# An antibody interface with a thiamine pyrophosphate-binding protein

An arginine with acidic neighbours marks the site studied here, a surface of strands and loops edged by a helix. The target is a thiamine pyrophosphate enzyme TPP-binding domain-containing protein from a Gammaproteobacteria bacterium, possibly a single domain of it, and the binder is an antibody Fv. All structures and effects on binding are computed, not measured.

Target: MAAALQGAPEYVVCVDNKGYSASLELHKIYRSVPDVDAARDGDLRVVDESGEDYLFPSRMFEAINVPKRVHSAFQRAASL

Starting Fv: VH: QVQLVQSGSEVKKPGASVTVSCKASGYNFTTYRIHWVRQAPGQGLEWIGWIYPYFGDTNYGQKFEDRVSMTRETSISTAYMELRSLRSDDTAVYYCLTRLSRRSTLSDYWGQGTLVTVSS VL: DIQMTQSPSTLSASVGDRVTITCRASQTVDNYLAWYQQKPGKAPNILIYKASNLANGVPARFSGGGSGTEFTLTISGLQPDDFATYYCQQSYSSPYTFGQGTKVEIK

Folding the sequences together gives this model.
Amino acid sequence: MAAALQGAPEYVVCVDNKGYSASLELHKIYRSVPDVDAARDGDLRVVDESGEDYLFPSRMFEAINVPKRVHSAFQRAASL
Amino acid sequence: QVQLVQSGSEVKKPGASVTVSCKASGYNFTTYRIHWVRQAPGQGLEWIGWIYPYFGDTNYGQKFEDRVSMTRETSISTAYMELRSLRSDDTAVYYCLTRLSRRSTLSDYWGQGTLVTVSS
Amino acid sequence: DIQMTQSPSTLSASVGDRVTITCRASQTVDNYLAWYQQKPGKAPNILIYKASNLANGVPARFSGGGSGTEFTLTISGLQPDDFATYYCQQSYSSPYTFGQGTKVEIK
């Protein structure tokens, strides 16, 4: 894997949404955005329920691999 | 030093199209969305949409969805907004902008604006 | 679309005054509310993000409050440099609509 992909999961599951219940729904899948500086600080840049990306503590998420159909559906929905 | 530099002013006839470019420097272009906002003379601000340079995905305001296309070329850190089927009420200054955010800090950066005049 | 309504449309105040601008959303935007300042002939700049957080380089006399549907921008100790037009914007739901603006005039 290229070094540019390290520490930057494509998809994450929200496992903790305390204080962020309007932004993140528990156990929902979100896209994450590569942000090397955020990763150094223990944060993930995540596209939340608003459709905007923000930094959240990485402990609120678990990385997940999604099937190709799910990946394709996320890409189509993001283009809308 | 973060900078967004837009293409020059344009004069168009109704029915034409315009493309405004926005060249970014001084930050990681792919990490942050580019938003496009316009302001008609003497009027308030109107959000048009955003493009996310890393993925190339877009989000357009419903008012513009049928007439706008936002693209980017990451190799030259440049975003583009095309507005088609121009009308006189599309006369405005068009801005690109980005927001560089960390968990507890945020700065915004705006292009200088591009005046697009639509007249018969 | 979520409508953002600012009040007042215009206000006049003296240097040193405390002024408050209100922004009301037609439905909840949680805390996804920003405030911008725009001076004539210039692009806007952000003052407040996520309802109450000061953006980098913004003087402490600016503060934001509220959540849901009711928001305020307060300028404590108005300065000559604060003569400008102020806009709120929600980023909760696309399209990310702006308020109509509030012009602050210095007496």

Numbering is sequential along each chain. Binder residues carry the prefix VH or VL, and all others belong to the target. Each variant is compared with the parent, the best design up to that point.

## The rim of the site and CDR-H3

The first variant combines VH Asp57 to Val with VL Asp30 to Leu. The former aspartate, in CDR-H2, forms a salt bridge with Arg31 and rests against Ala78; the latter, in CDR-L1, grazes Ala22. Predicted binding is essentially unchanged, and the parent stays. No reliable pose emerges to explain why.

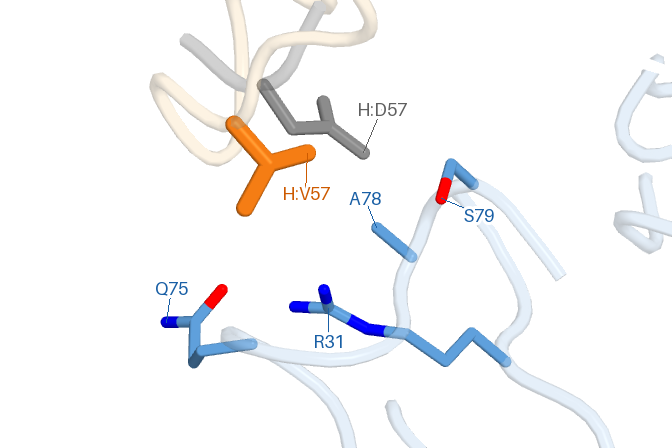
VH Asp57 to Val near Arg31, Gln75, Ala78 and Ser79, with the old side chain gray, the new one orange and target residues blue. Here and below, any dashes link polar atoms that lie close in one sampled model; the description keeps to bonds found in a majority of the models.

VH Tyr52 to His alters a CDR-H2 ring lying on Val33, while VH Arg103 to Ser replaces a CDR-H3 residue that pairs with Asp43 and touches Pro57. The pair is predicted to diminish binding and is dropped. The pose is uncertain, but serine cannot make the salt bridge, a plausible cost.

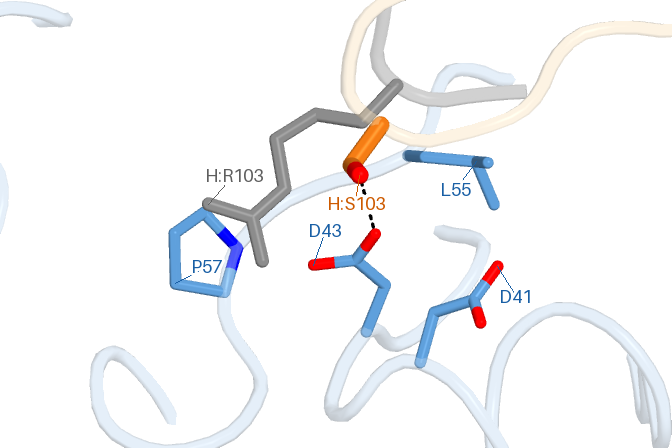
VH Arg103 to Ser with Asp41, Asp43, Leu55 and Pro57.

VH Arg102 to Leu accompanies VL Tyr32 to Gly. The arginine pairs with Asp35 and contacts Asp37 and Leu55, close to the positive Arg45. The tyrosine hydrogen-bonds to Ser23 and Asp48 and lies against Ser50 and Tyr54. These mutations are predicted to boost binding greatly, giving a new parent.

VH Leu102 meets Leu55, VL Gly32 skims Ser50, and the pose shifts. VH Arg99 gains a salt bridge to Glu52, VH Ser101 bonds to the Asp53 backbone, and VH Phe55 reaches Pro34. Relieved repulsion and the removal of a bulky ring may both help the Fv settle.

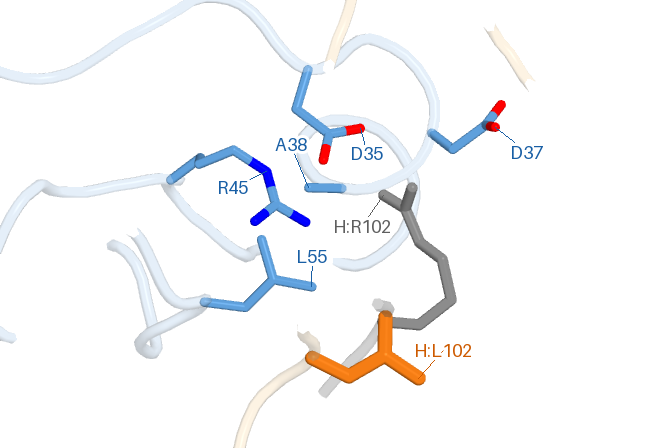
VH Arg102 to Leu with Asp35, Asp37, Ala38, Arg45 and Leu55.

## CDR-H1 and the light-chain edge

VH Tyr32 to Asp changes a CDR-H1 residue that lies against Arg45 and hydrogen-bonds to it. Its companion, VL Asp30 to Glu, lengthens an acid near Glu49. Binding is predicted to diminish sharply, so neither is kept. Without a dependable pose the cause is uncertain, though an opposite charge may be a poor substitute for a ring against Arg45.

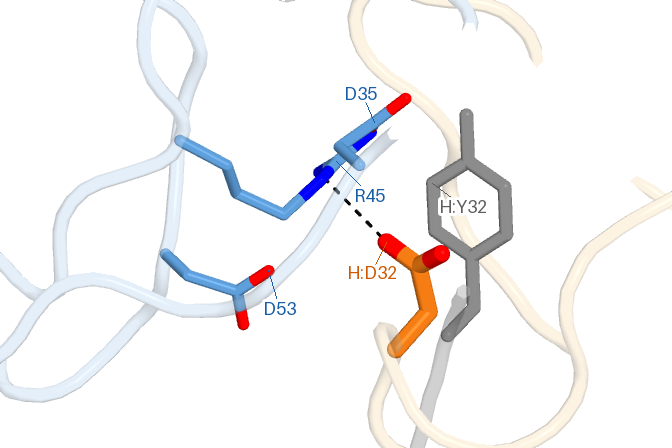
VH Tyr32 to Asp with Asp35, Arg45 and Asp53.

VL Asp30 to Asn neutralizes that same acid beside Glu49, and VL Pro95 to Leu replaces a CDR-L3 residue with no persistent contact. The combination is predicted to boost binding and becomes the parent. VL Asn30 brushes Glu49 and VL Leu95 reaches Leu80. VL Tyr92 and VL Tyr96 gain bonds to the backbone of Ser50 and Gly51, respectively, and VL Ser94 meets Ala78. Reduced repulsion and a better-seated CDR-L3 are both possible causes.

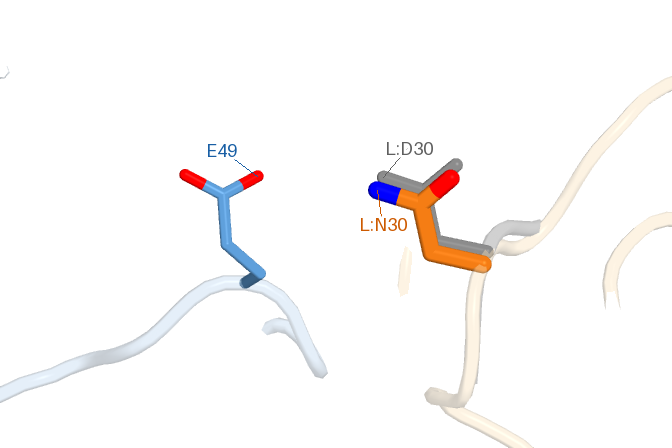
VL Asp30 to Asn beside Glu49.

VH Tyr32 to His revisits the partner of Arg45, alongside VH Arg33 to Phe, which removes a residue bonded to Glu52 and the Gly51 backbone. A large loss of binding is predicted, and the parent stands. VH Phe33 contacts Asp53, but VH His32 scarcely reaches Arg45. Contacts also lapse between VH Thr31 and Arg45, VH Phe55 and Arg31, and VL Tyr96 and Glu52. A loosened hold on Arg45 may contribute, although the mutations are not separated.

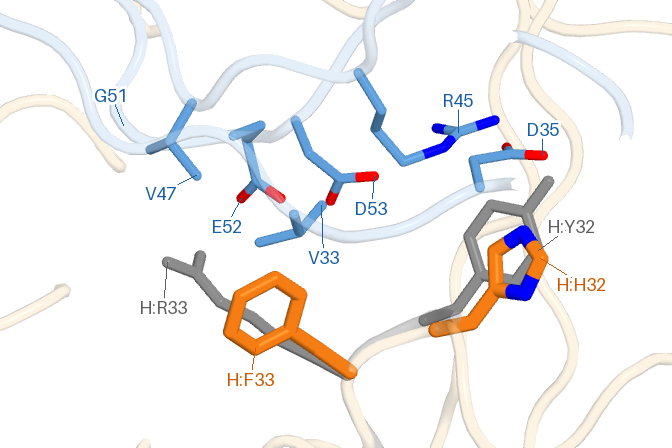
VH Arg33 to Phe and VH Tyr32 to His with Val33, Arg45, Val47, Glu52 and Asp53.

## The heavy-chain loops over the strands

VH Tyr52 to Phe removes the hydroxyl from a residue that now bonds to Asp53 as well as covering Val33. VH Leu102 to Thr shortens the side chain on Leu55. Predicted binding holds level, and neither is adopted. The phenylalanine contacts Val33 and Pro34, while the threonine only grazes Tyr54 and Leu55. Both the hydroxyl and the leucine's bulk appear dispensable.

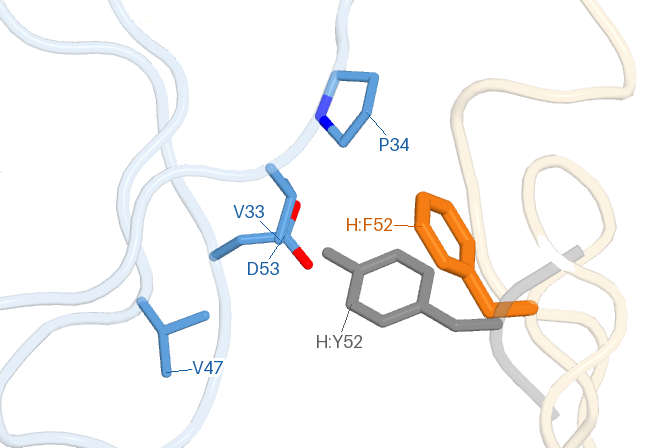
VH Tyr52 to Phe with Val33, Pro34, Val47 and Asp53.

VH Arg33 to Asn and VH Asp57 to Trp replace the salt-bridge partners of Glu52 and Arg31, respectively. This variant is predicted to diminish binding severely and is set aside. The asparagine finds no lasting contact, the tryptophan merely skims Arg31 and Gln75, and VH Phe55 and VH Arg99 lose packing. New light-chain bonds to Glu49 and Glu52 apparently cannot offset interactions surrendered with so little in their place.

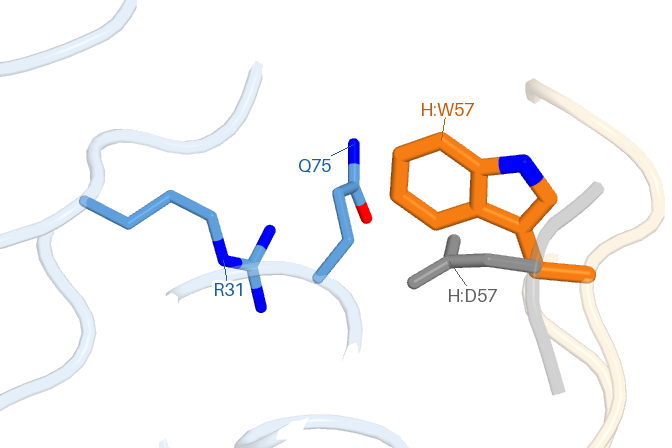
VH Asp57 to Trp with Arg31 and Gln75.

VH Thr31 to Ile alters a residue against Asp35 and Arg45, and VH Thr105 to Gly trims one with no stable contact. No appreciable change in binding is predicted, and the parent remains. Isoleucine keeps the same partners, suggesting that the hydroxyl matters little. CDR-H3 loses packing on Leu55 and Pro57 without evident net cost.

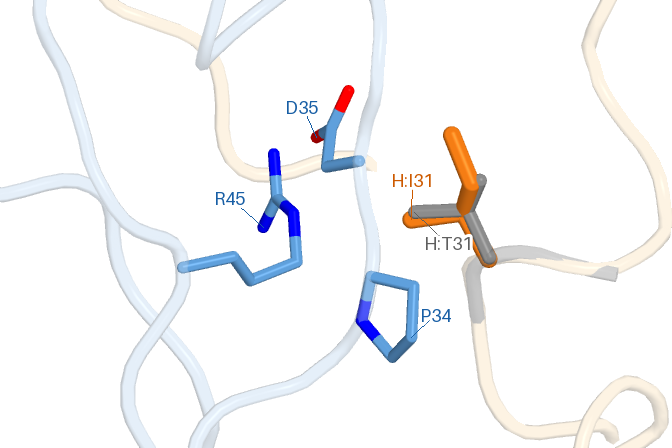
VH Thr31 to Ile with Pro34, Asp35 and Arg45.

VH His35 to Trp enlarges a residue just touching Glu52, while VH Arg103 to Tyr replaces the arginine engaging Asp43, Leu55 and Pro57. Together they are predicted to diminish binding and are discarded. Tryptophan still only grazes Glu52. Tyrosine contacts Leu55 and hydrogen-bonds to Asp43, probably a weaker arrangement than the charge pair, consistent with the earlier serine variant.

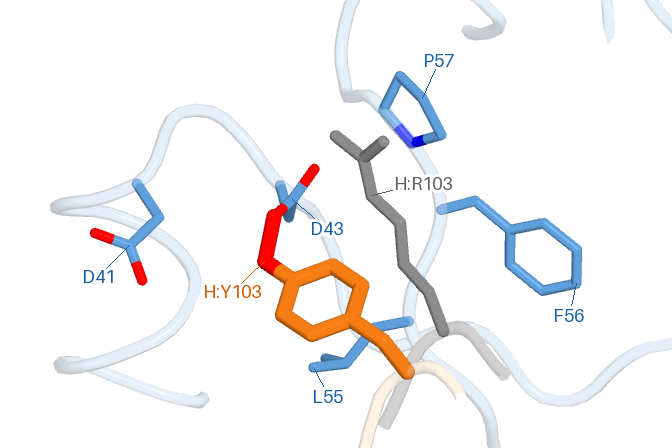
VH Arg103 to Tyr with Asp41, Asp43, Leu55, Phe56 and Pro57.

## Around Tyr54, Val33 and the helix

VH Leu106 to Asp places an acid where leucine rests on Tyr54. VL Lys50 to Arg changes a CDR-L2 residue that bonds to Ser23 and Asp48 and contacts Ser50 and Tyr54. The predicted effect on binding is negligible, leaving the parent in place. The aspartate hydrogen-bonds to Tyr54, perhaps compensating for the arginine, which retains only its packing on that ring.

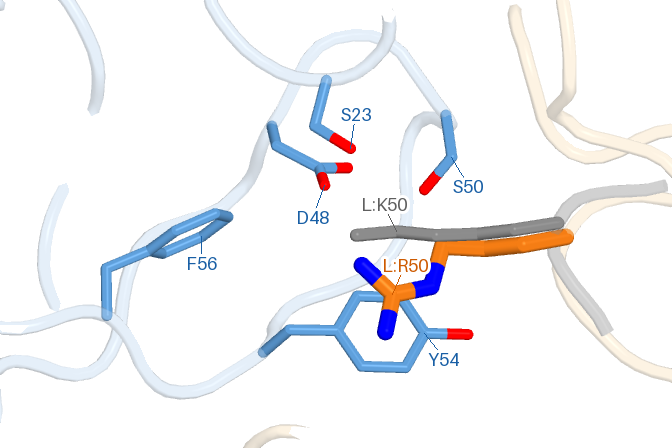
VL Lys50 to Arg with Ser23, Asp48, Ser50, Tyr54 and Phe56.

Valine enters twice in VH Tyr54 to Val, against Pro34, and VL Ser94 to Val, against Ala78. Binding is predicted to stay much the same, and neither is retained. VH Val54 still meets Pro34, while VL Val94 covers Ala77 and Ala78. A modest nonpolar contact seems sufficient at both places.

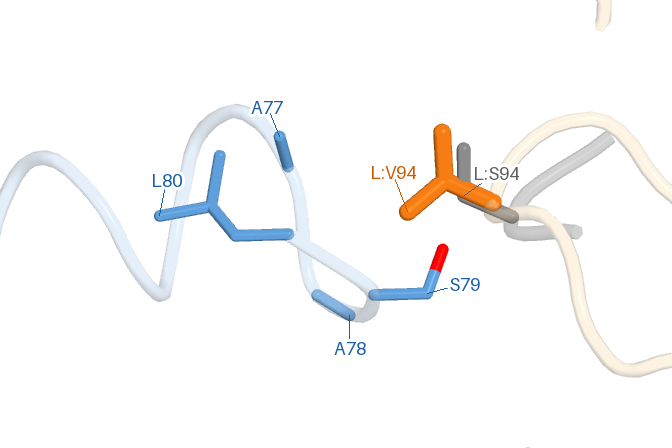
VL Ser94 to Val with Ala77, Ala78, Ser79 and Leu80.

VH Tyr52 to Arg, at the contact with Val33 and Asp53, is combined with VH Asn59 to Val, which removes a bond to the Ala78 backbone. Predicted binding neither rises nor falls appreciably, so the parent continues. The arginine stays on Val33 and pairs with Asp53, and the valine touches Ala78. Lost contacts from VH Arg99 to Glu52 and VL Tyr96 to Gly51 may cancel any gain.

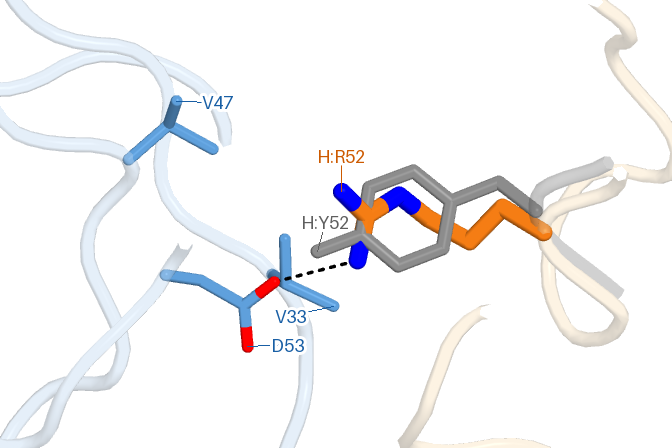
VH Tyr52 to Arg with Val33, Val47 and Asp53.

VH Arg33 to Phe returns, now with VH Tyr52 to Leu. The arginine bonds to Gly51 and Glu52, and the tyrosine engages Val33 and Asp53. The pair is predicted to boost binding and is carried forward. VH Phe33 spreads across Val33, Val47 and Asp53, and VH Leu52 adjoins Val33, although VH Phe55 leaves Arg31.

The two probably cover a nonpolar patch together, while VH Arg99 still serves Glu52. The contrast with the earlier VH Phe33 variant may reflect the intact VH Tyr32, the room left by leucine, or both.

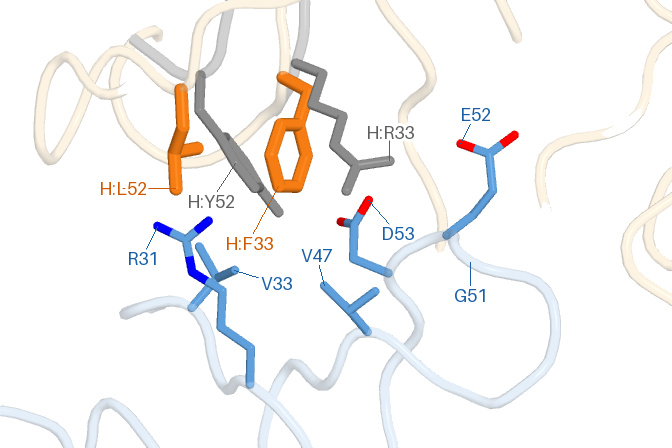
VH Arg33 to Phe and VH Tyr52 to Leu with Val33, Val47, Gly51, Glu52 and Asp53.

VH Ser101 to Pro replaces a residue that bonds to Arg45 through both backbone and side chain, bonds to the Asp53 backbone and touches Tyr54. VH Leu106 to Tyr enlarges another neighbour of Tyr54. The variant is predicted to diminish binding drastically and is abandoned. No trustworthy pose results, but proline lacks both a hydroxyl and a backbone NH, so it probably disrupts this network.

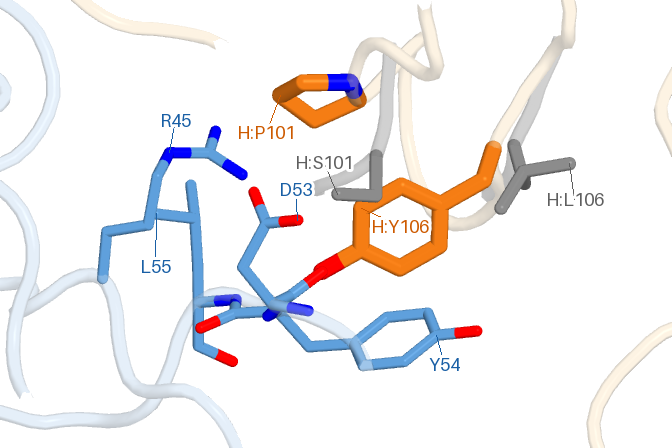
VH Ser101 to Pro and VH Leu106 to Tyr laid onto the parent's pose, with Arg45, Asp53, Tyr54 and Leu55.

VH Asn59 to His changes a residue now only brushing Ala78, and VL Asn31 to Met one that skims Ala22, Ser23, Glu49 and Ser50. Predicted binding is about equal to that of the parent, which is kept. Methionine remains peripheral. Histidine bonds to the backbone of Ala78 and Ser79 and reaches Leu80; why this brings no benefit is unclear.

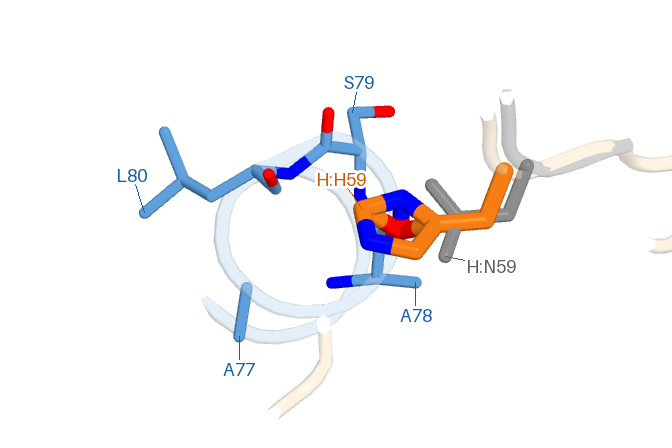
VH Asn59 to His with Ala77, Ala78, Ser79 and Leu80.

## The assembled interface

The best design carries VH Phe33, VH Leu52, VH Leu102, VL Asn30, VL Gly32 and VL Leu95. Its interface is modelled with confidence, and it is predicted to bind far better than the starting Fv.

Final Fv: VH: QVQLVQSGSEVKKPGASVTVSCKASGYNFTTYFIHWVRQAPGQGLEWIGWILPYFGDTNYGQKFEDRVSMTRETSISTAYMELRSLRSDDTAVYYCLTRLSLRSTLSDYWGQGTLVTVSS VL: DIQMTQSPSTLSASVGDRVTITCRASQTVNNGLAWYQQKPGKAPNILIYKASNLANGVPARFSGGGSGTEFTLTISGLQPDDFATYYCQQSYSSLYTFGQGTKVEIK

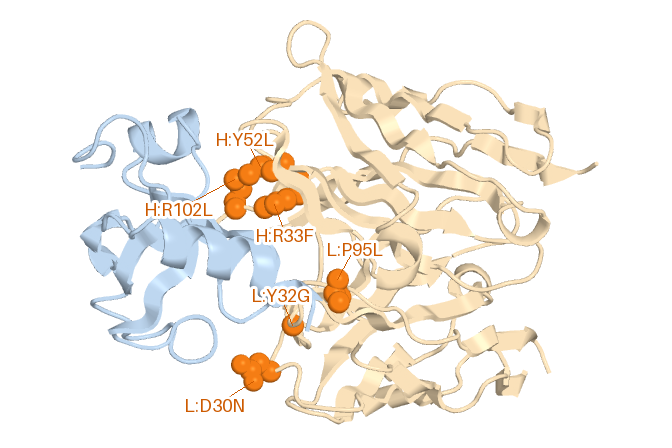
The final complex, with the target pale blue, the binder pale orange and side chains that differ from the start as orange spheres.

Because the mutations came in pairs, individual preferences remain inferences. The predictions favor holding Arg45 with the ring and hydroxyl of VH Tyr32 and the hydrogen bonds of VH Ser101. They favor nonpolar VH Phe33 and VH Leu52 together over the Val33–Val47 patch, with VH Arg103 facing Asp43 and VH Arg99 facing Glu52. On the light chain, they favor small VL Gly32, neutral VL Asn30 and VL Leu95 toward the helix, with CDR-L3 bonding to the Ser50–Gly51 backbone. VH positions 31, 54 and 59 and VL position 94 appear tolerant.

The predictions argue against like charges beside Arg45 or Glu49, proline at VH position 101, replacing VH Tyr32 or VH Arg103, and leaving VH position 33 without a target contact.